Substitutions in a minibinder against a Cytophagales DUF1835 domain-containing protein

An aspartate stands out in this site on the DUF1835 domain-containing protein from Cytophagales: among many acidic residues, it forms a backbone-to-backbone hydrogen bond with the third strand of a 63-residue minibinder. All structures and effects described here are computed, and none rests on a binding measurement.

Target sequence: MTIHVLTGDALLSNFPEGKLEGNIAISRECLIEGPVDAGNLKDFWDQREAYLSATYPESEINYQDDVVFEFEKLNDLKQGDEINLWFEHDLFCQVNLWFTLSLLNGKGVTVYRVYPVIDDPDELWDGFGPMSPEELLKCYQQKILLSPEDIQLGKELWQAYTSANNTALEKLSATPSKAFPYLEEVCKAQIERPARPEKALKEIIKSGNPSFEEVFIEFCEREGIYGFGDAQVQKIYDQLMK

Starting binder sequence: MKKRKYILNVSVKPFNFGDYLYFEFTVIDKEDFLAVLKLLRSFFKKFPGTFHRFRFYVRPYER

That aspartate is target Asp230. In the starting model, the binder's helix lies against target Glu213, Phe216 and Ile217, its third strand extends to target Asp126 and Pro130, and its loops reach target Ile61 and Asp66. Each step modifies the incumbent, the best design so far, and only a gain is carried forward.

Step 1. Y22V, L37F and F56Y are together predicted to be beneficial. On the third strand, Tyr56 keeps the packing against target Ile217 and Cys220, gives up Phe216 and adds a hydrogen bond to Glu221. A hydroxyl-bearing ring plausibly suits this border between nonpolar and acidic surface. Helix residue Phe37 meets the same target residues as the leucine did (Glu213, Phe216 and Ile217), while Val22 on the second strand adds target Asp9 to Ala10 and Ser13. All three enter the incumbent, with their separate contributions unresolved.

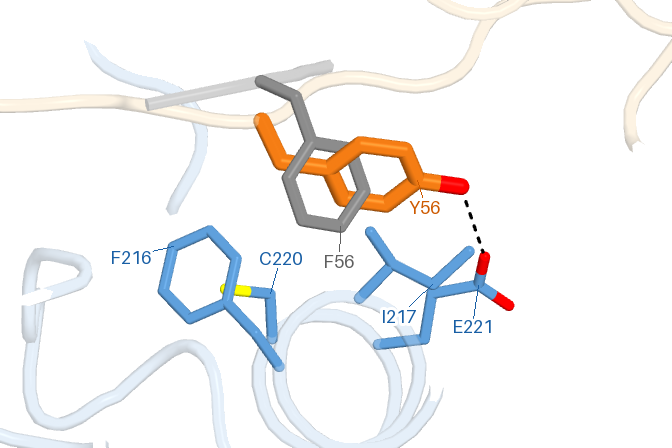
F56Y beside target Phe216, Ile217, Cys220 and Glu221, with the old side chain in gray, the new one in orange and target residues in blue. Dashes in these pictures mark polar contacts in a single prediction; a bond that most other predictions lack is treated as absent in the text.

Step 2. The predicted effect of L34V, Y57S and V58K is neutral. Helix residue Val34 retains target Glu214 but loses Glu213 and Ile217, and Ser57 on the third strand loses target Gly129. Next to it, Lys58 turns glancing contacts with target Asp126 and Glu221 into salt bridges. New charge pairing may offset the reduced packing, and the incumbent stands.

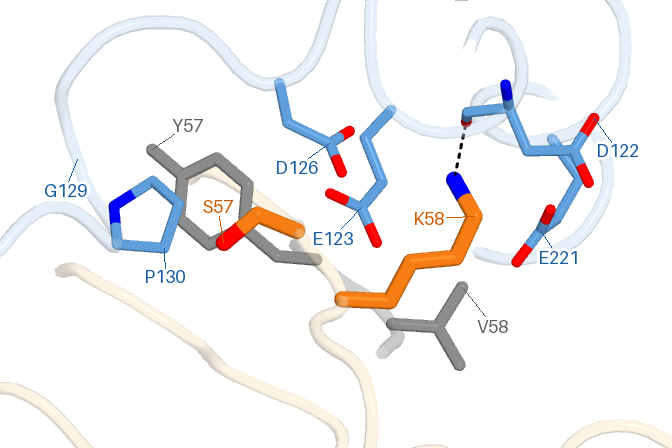
V58K and Y57S with target Asp122, Asp126, Gly129, Pro130 and Glu221.

Step 3. L34V and Y57S, now with R63E, give a large predicted loss. The binder can no longer be placed reliably, so its new contacts are unknown. Its terminal Arg63 forms a salt bridge with target Glu123 in the incumbent, and a glutamate could be repelled there. The difference from step 2 may reflect this charge reversal, the absence of Lys58, or both.

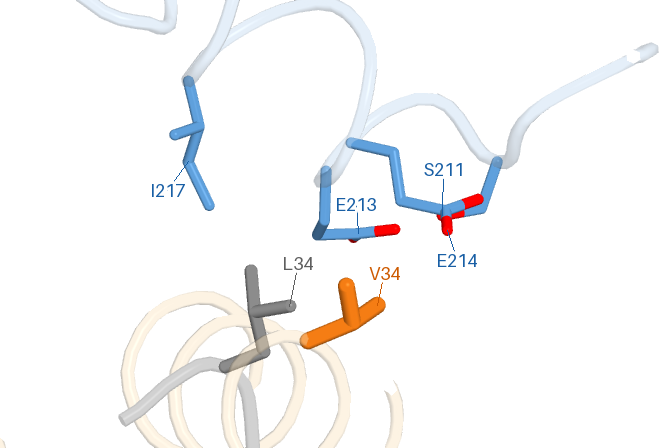
L34V near target Ser211, Glu213, Glu214 and Ile217.

Step 4. F33Q, R41K and R55L are predicted to be strongly deleterious. Again no dependable binding arrangement emerges. In the incumbent, helix residue Arg41 pairs with target Glu213 and Asp230, third-strand Arg55 pairs with target Glu88, and helix residue Phe33 only grazes target Ile217. Leucine cannot form a salt bridge, and glutamine might disturb the binder's own packing, but the cause is not isolated.

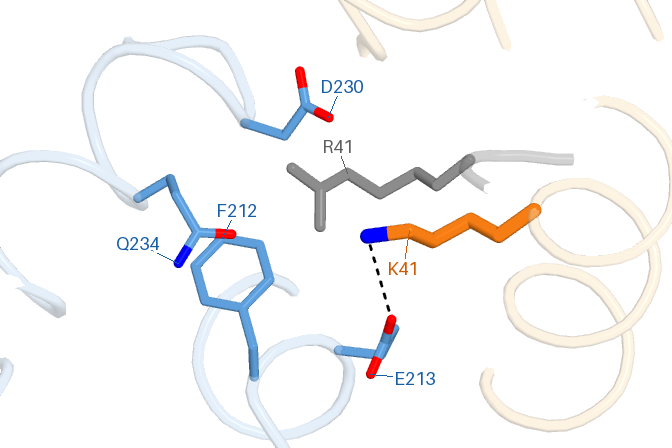
R41K among target Phe212, Glu213, Asp230 and Gln234.

Step 5. A large predicted loss follows K13M, R59L and R63F. Loop residue Met13 touches target Asp66, and third-strand Leu59 touches target Glu123 and Pro130, but neither can keep its predecessor's salt bridge. Phe63 loses the pairing with target Glu123 and finds no lasting partner. Removing so much positive charge at once is probably costly against this acidic surface.

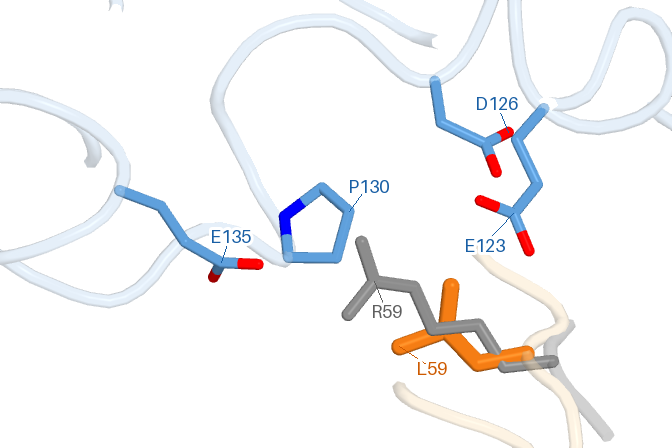
R59L with target Glu123, Asp126, Pro130 and Glu135.

Step 6. The combination N16F, Y20H and V22L is predicted to be strongly deleterious. In the binder's loop, Phe16 loses the asparagine's hydrogen bond to the backbone of target Glu60. His20 keeps only target Asp9, whereas tyrosine also reaches Arg28 and Asp66. Leu22, although larger than valine, makes no stable contact with the target. This whole edge of the binder appears to loosen.

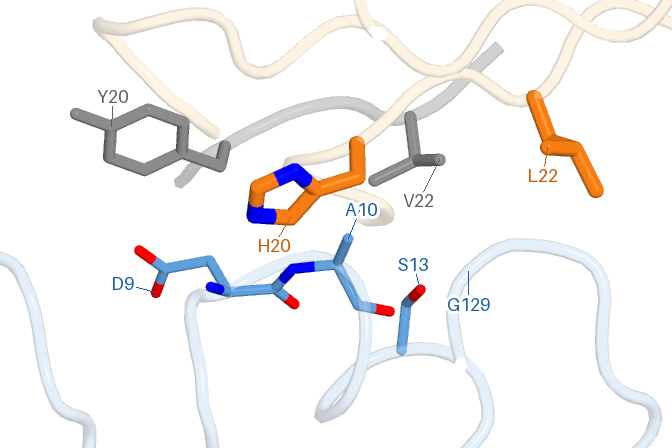
Y20H and V22L near target Asp9, Ala10, Ser13 and Gly129, with the old binder superimposed on the new pose.

Step 7. Y20R, K45E and Y56F produce a large predicted loss. The binder shifts, and Arg20 leaves the tyrosine's site at target Asp9, Arg28 and Asp66 for Ala10, Ser13 and Gly129. Phe56 retains nonpolar packing but lacks the hydroxyl that bonds to target Glu221. Helix position 45, previously just brushing target Gln234, has no persistent contact and now carries the same charge as much of the site. Any of these changes could contribute.

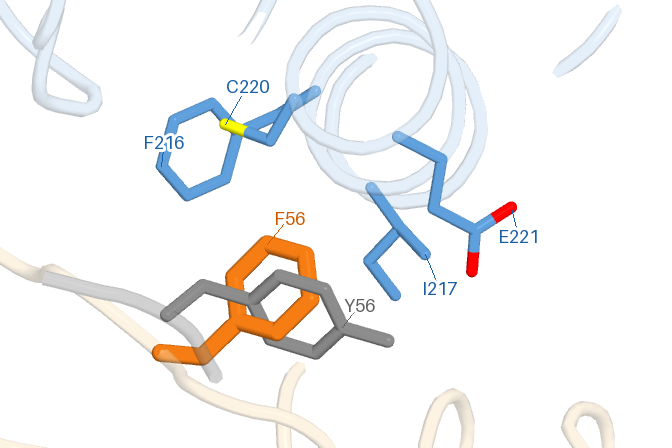
Y56F beside target Phe216, Ile217, Cys220 and Glu221.

Step 8. N9H, Y20F and R59G yield a predicted gain. On the first strand, His9 rests against target Ala10 and Gly129, where asparagine scarcely reaches Ala10. Phe20 preserves the ring's contacts with target Asp9, Arg28 and Asp66, suggesting that the tyrosine's hydrogen bond is dispensable. Gly59 gives up the salt bridge to target Glu123, and binder Arg55 parts from target Glu88, while binder Ile7 gains contact with target Pro130. Better packing may outweigh the lost charge pairs. All three substitutions are retained.

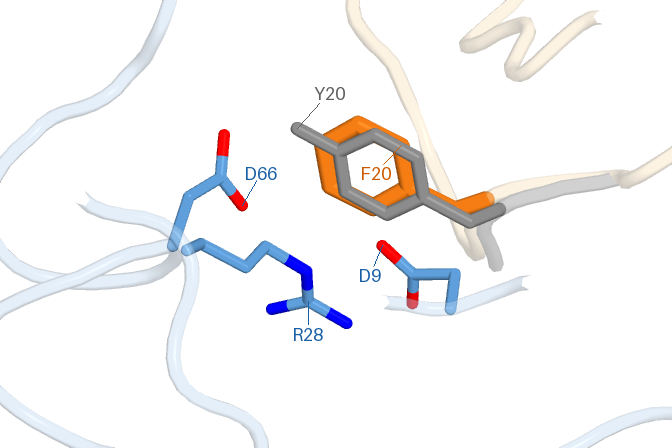
Y20F with target Asp9, Arg28 and Asp66.

Step 9. F51S, R53L and E62R are predicted to be deleterious. Loop residue Ser51 stays against target Ser59 but loses the phenyl ring's contact with target Ile61. Leu53 on the third strand gains target Gly229. Near the terminus, Arg62 pairs with target Glu135, while binder Arg63 loses its bridges to target Glu123 and Glu135. Uncovering the isoleucine is one plausible cost, and the added arginine may merely displace its neighbor.

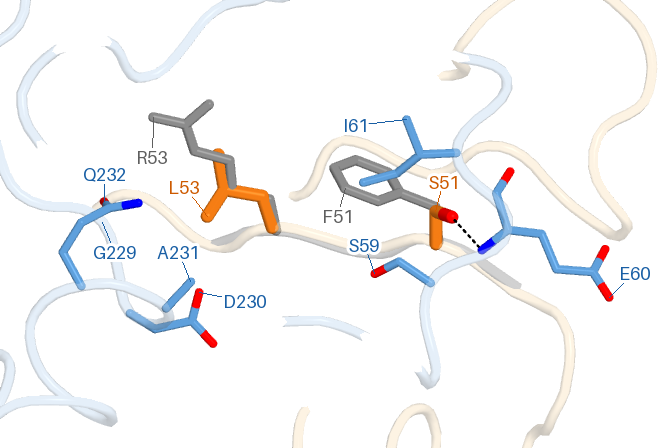
F51S and R53L near target Ser59, Ile61, Gly229 and Asp230.

Step 10. Together, R4K, R41T and Y57S are predicted to be beneficial. Thr41 replaces the arginine's network with target Phe212, Glu213, Asp230 and Gln234 by packing and hydrogen bonding to Glu213 alone. Ser57 keeps target Asp126 but releases Gly129 and Pro130, and first-strand position 4 has no firm partner before or after. Elsewhere, binder Lys5 gains a hydrogen bond to the backbone of target Pro130, and binder Glu24 gains one to target Asn14. Smaller side chains may allow the sheet to settle differently. This design becomes the incumbent.

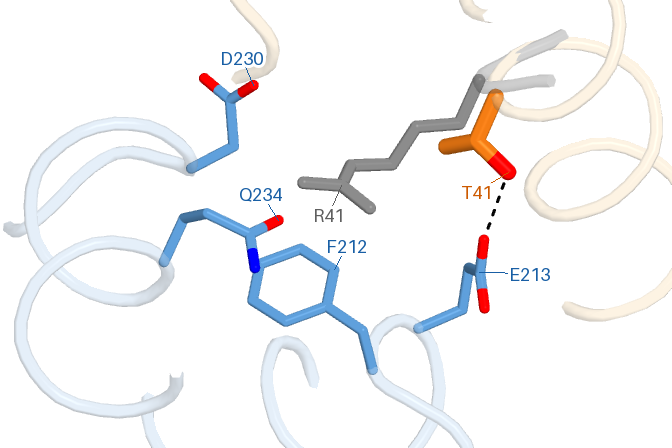
R41T among target Phe212, Glu213, Asp230 and Gln234.

Step 11. T41R, T50K and R53L result in a predicted loss. Arg41 recovers its former network, Leu53 adds target Gly229 to Ala231, and loop position 50 remains at the margin near target Glu58. Binder Lys5 loses its packing against target Pro130, but otherwise the contacts explain little. Additional salt bridges evidently do not guarantee a better prediction.

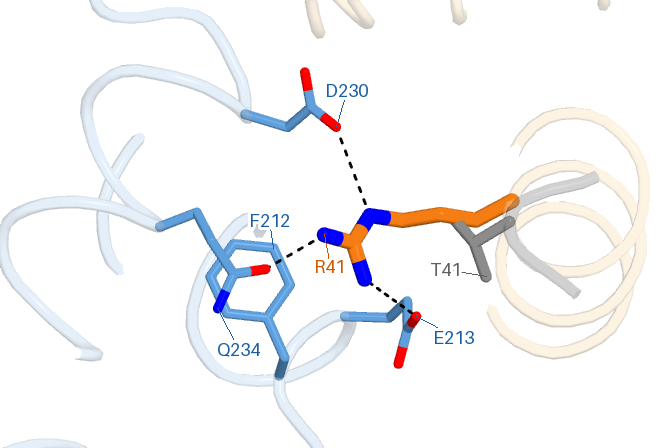
T41R with target Phe212, Glu213, Asp230 and Gln234.

Step 12. S11T, T50K and V58K are predicted to be neutral. First-strand Thr11 firms up a marginal contact with target Asp9, and Lys50 pairs with target Glu60. Lys58 keeps the valine's backbone hydrogen bond to target Asp126 and adds salt bridges to Asp126 and Glu221. Such pairs may barely repay the cost of removing water from their charges. The incumbent is unchanged.

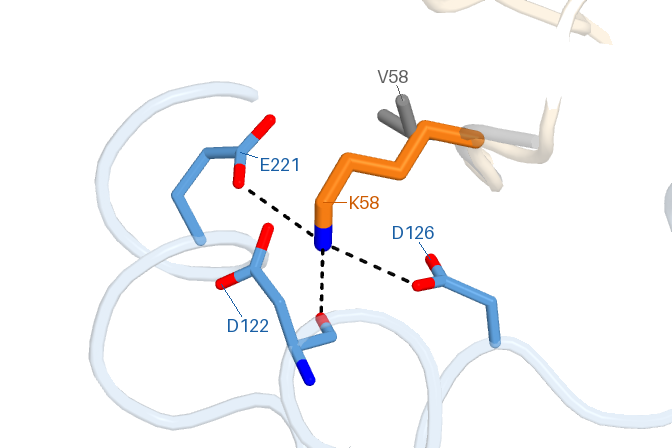
V58K near target Asp122, Asp126 and Glu221.

Step 13. With E24K, F37W and F51V, the prediction is a large loss. The model settles on no trustworthy complex. In the incumbent, second-strand Glu24 bonds to target Asn14, Phe37 lies against target Glu213, Phe216 and Ile217, and Phe51 covers target Ile61. Charge reversal, an oversized ring and a shortened side chain could each disrupt its respective patch.

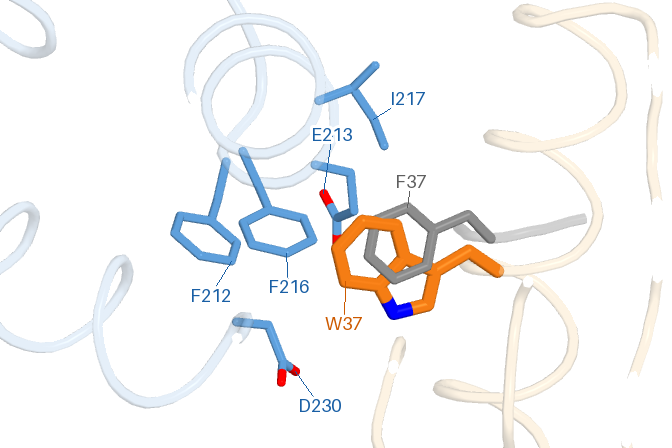
F37W beside target Phe212, Glu213, Phe216, Ile217 and Asp230.

Step 14. L40V, Y56M and V58K are predicted to be deleterious. Met56 retains target Ile217 and Cys220 but loses Phe216 and the hydrogen bond to Glu221. Lys58 pairs with target Asp126, and neither residue at helix position 40 engages the target consistently. Because V58K also occurs in neutral steps, loss of the tyrosine is a likelier cause, although Val40 could affect the binder's fold.

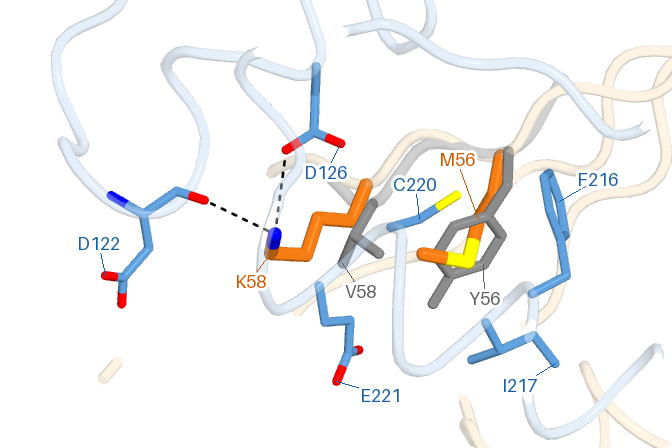
Y56M and V58K with target Asp122, Asp126, Phe216, Ile217, Cys220 and Glu221.

Step 15. A large predicted loss accompanies L34I, F51A and R53L. Ile34, like valine earlier, keeps target Glu214 but loses Glu213 and Ile217, so branching near the backbone seems to limit reach here. Ala51 hardly reaches target Ile61, and Leu53 only skims target Ala231, against which the arginine packs. Thinner packing across several patches probably accounts for the result.

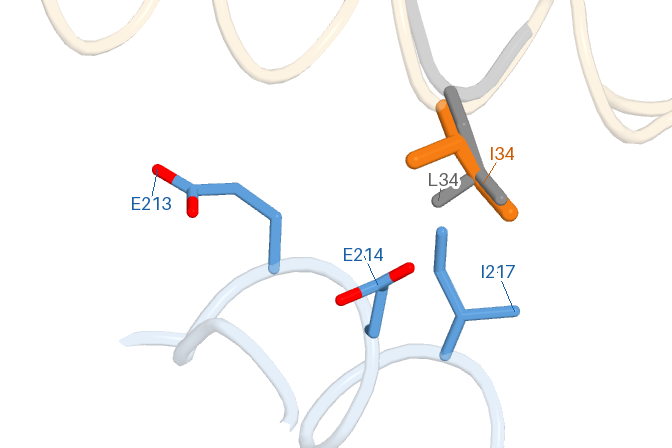
L34I near target Glu213, Glu214 and Ile217.

Step 16. The set E24Q, F54I and P60Q is predicted to be deleterious. Gln24 loses the hydrogen bond to target Asn14, and binder Lys5 leaves target Pro130. On the third strand, Ile54 preserves the packing and backbone bonds with target Asp230, while Gln60 adds a hydrogen bond to target Glu123. The cost may lie in the lost contacts, or in the shape of a strand deprived of its aromatic ring and proline.

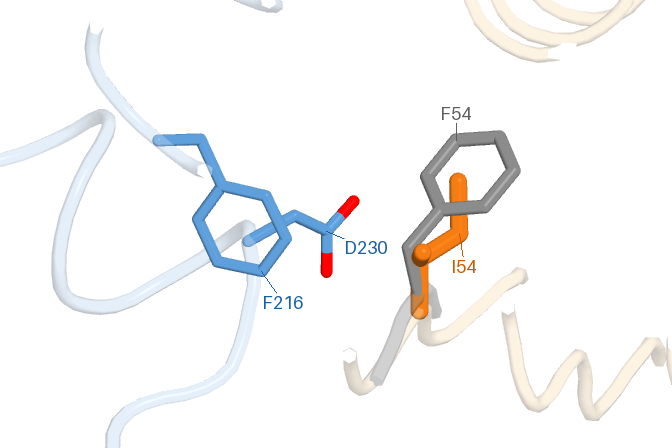
F54I with target Phe216 and Asp230.

Step 17. K5R, Y6F and E24D have a neutral predicted effect. On the first strand, Arg5 keeps the hydrogen bond to the backbone of target Pro130 without the lysine's packing, and position 6 remains marginal to target Glu221. The shorter Asp24 loses the bond to target Asn14, which suggests that this bond is not essential. The incumbent stays.

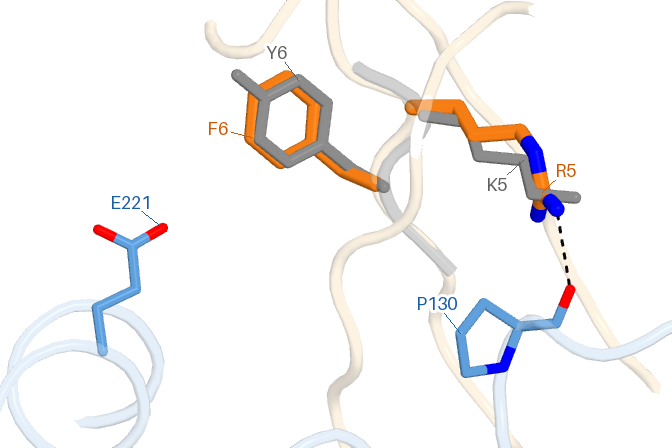
K5R and Y6F near target Pro130 and Glu221.

The best design overall is that of step 10, which carries R4K, N9H, Y20F, Y22V, L37F, R41T, F56Y, Y57S and R59G. It represents a large predicted gain over the start, and its interface is modelled with confidence.

Final binder sequence: MKKKKYILHVSVKPFNFGDFLVFEFTVIDKEDFLAVFKLLTSFFKKFPGTFHRFRYSVGPYER

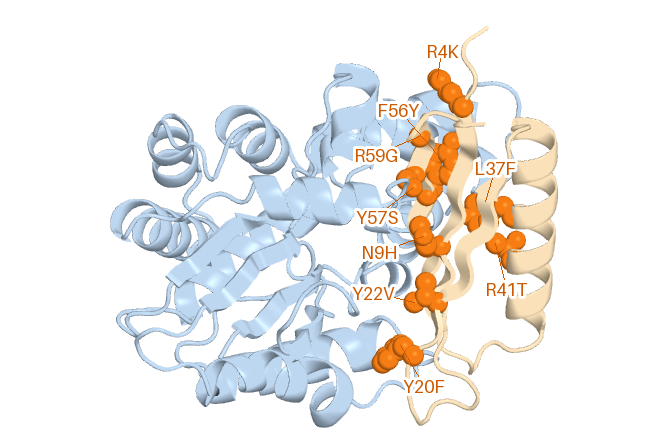
The final complex, with the target in pale blue, the binder in pale orange and side chains that differ from the start as orange spheres.

The predictions favor a binder that covers the nonpolar patches of this acidic site. Binder Leu34, Phe37 and Tyr56 gather around target Ile217, with the tyrosine also bonding to target Glu221, while the backbone of binder Phe54 pairs with target Asp230. Phenylalanines at binder positions 20 and 51 meet target Ile61, and binder His9 and Val22 cover target Ala10. Small polar residues suffice at binder positions 41 and 57, and binder Lys13, Lys30 and Arg55 complement target Asp66, Glu221 and Glu88, respectively.

Because the substitutions come in groups, preferences at single positions remain inferences. The predictions disfavor combinations that shrink binder Phe51, replace Tyr56, put histidine or arginine at position 20, place leucine at 53, or strip or reverse basic residues facing the acidic surface without compensating contacts. They show no consistent reward for extra salt bridges.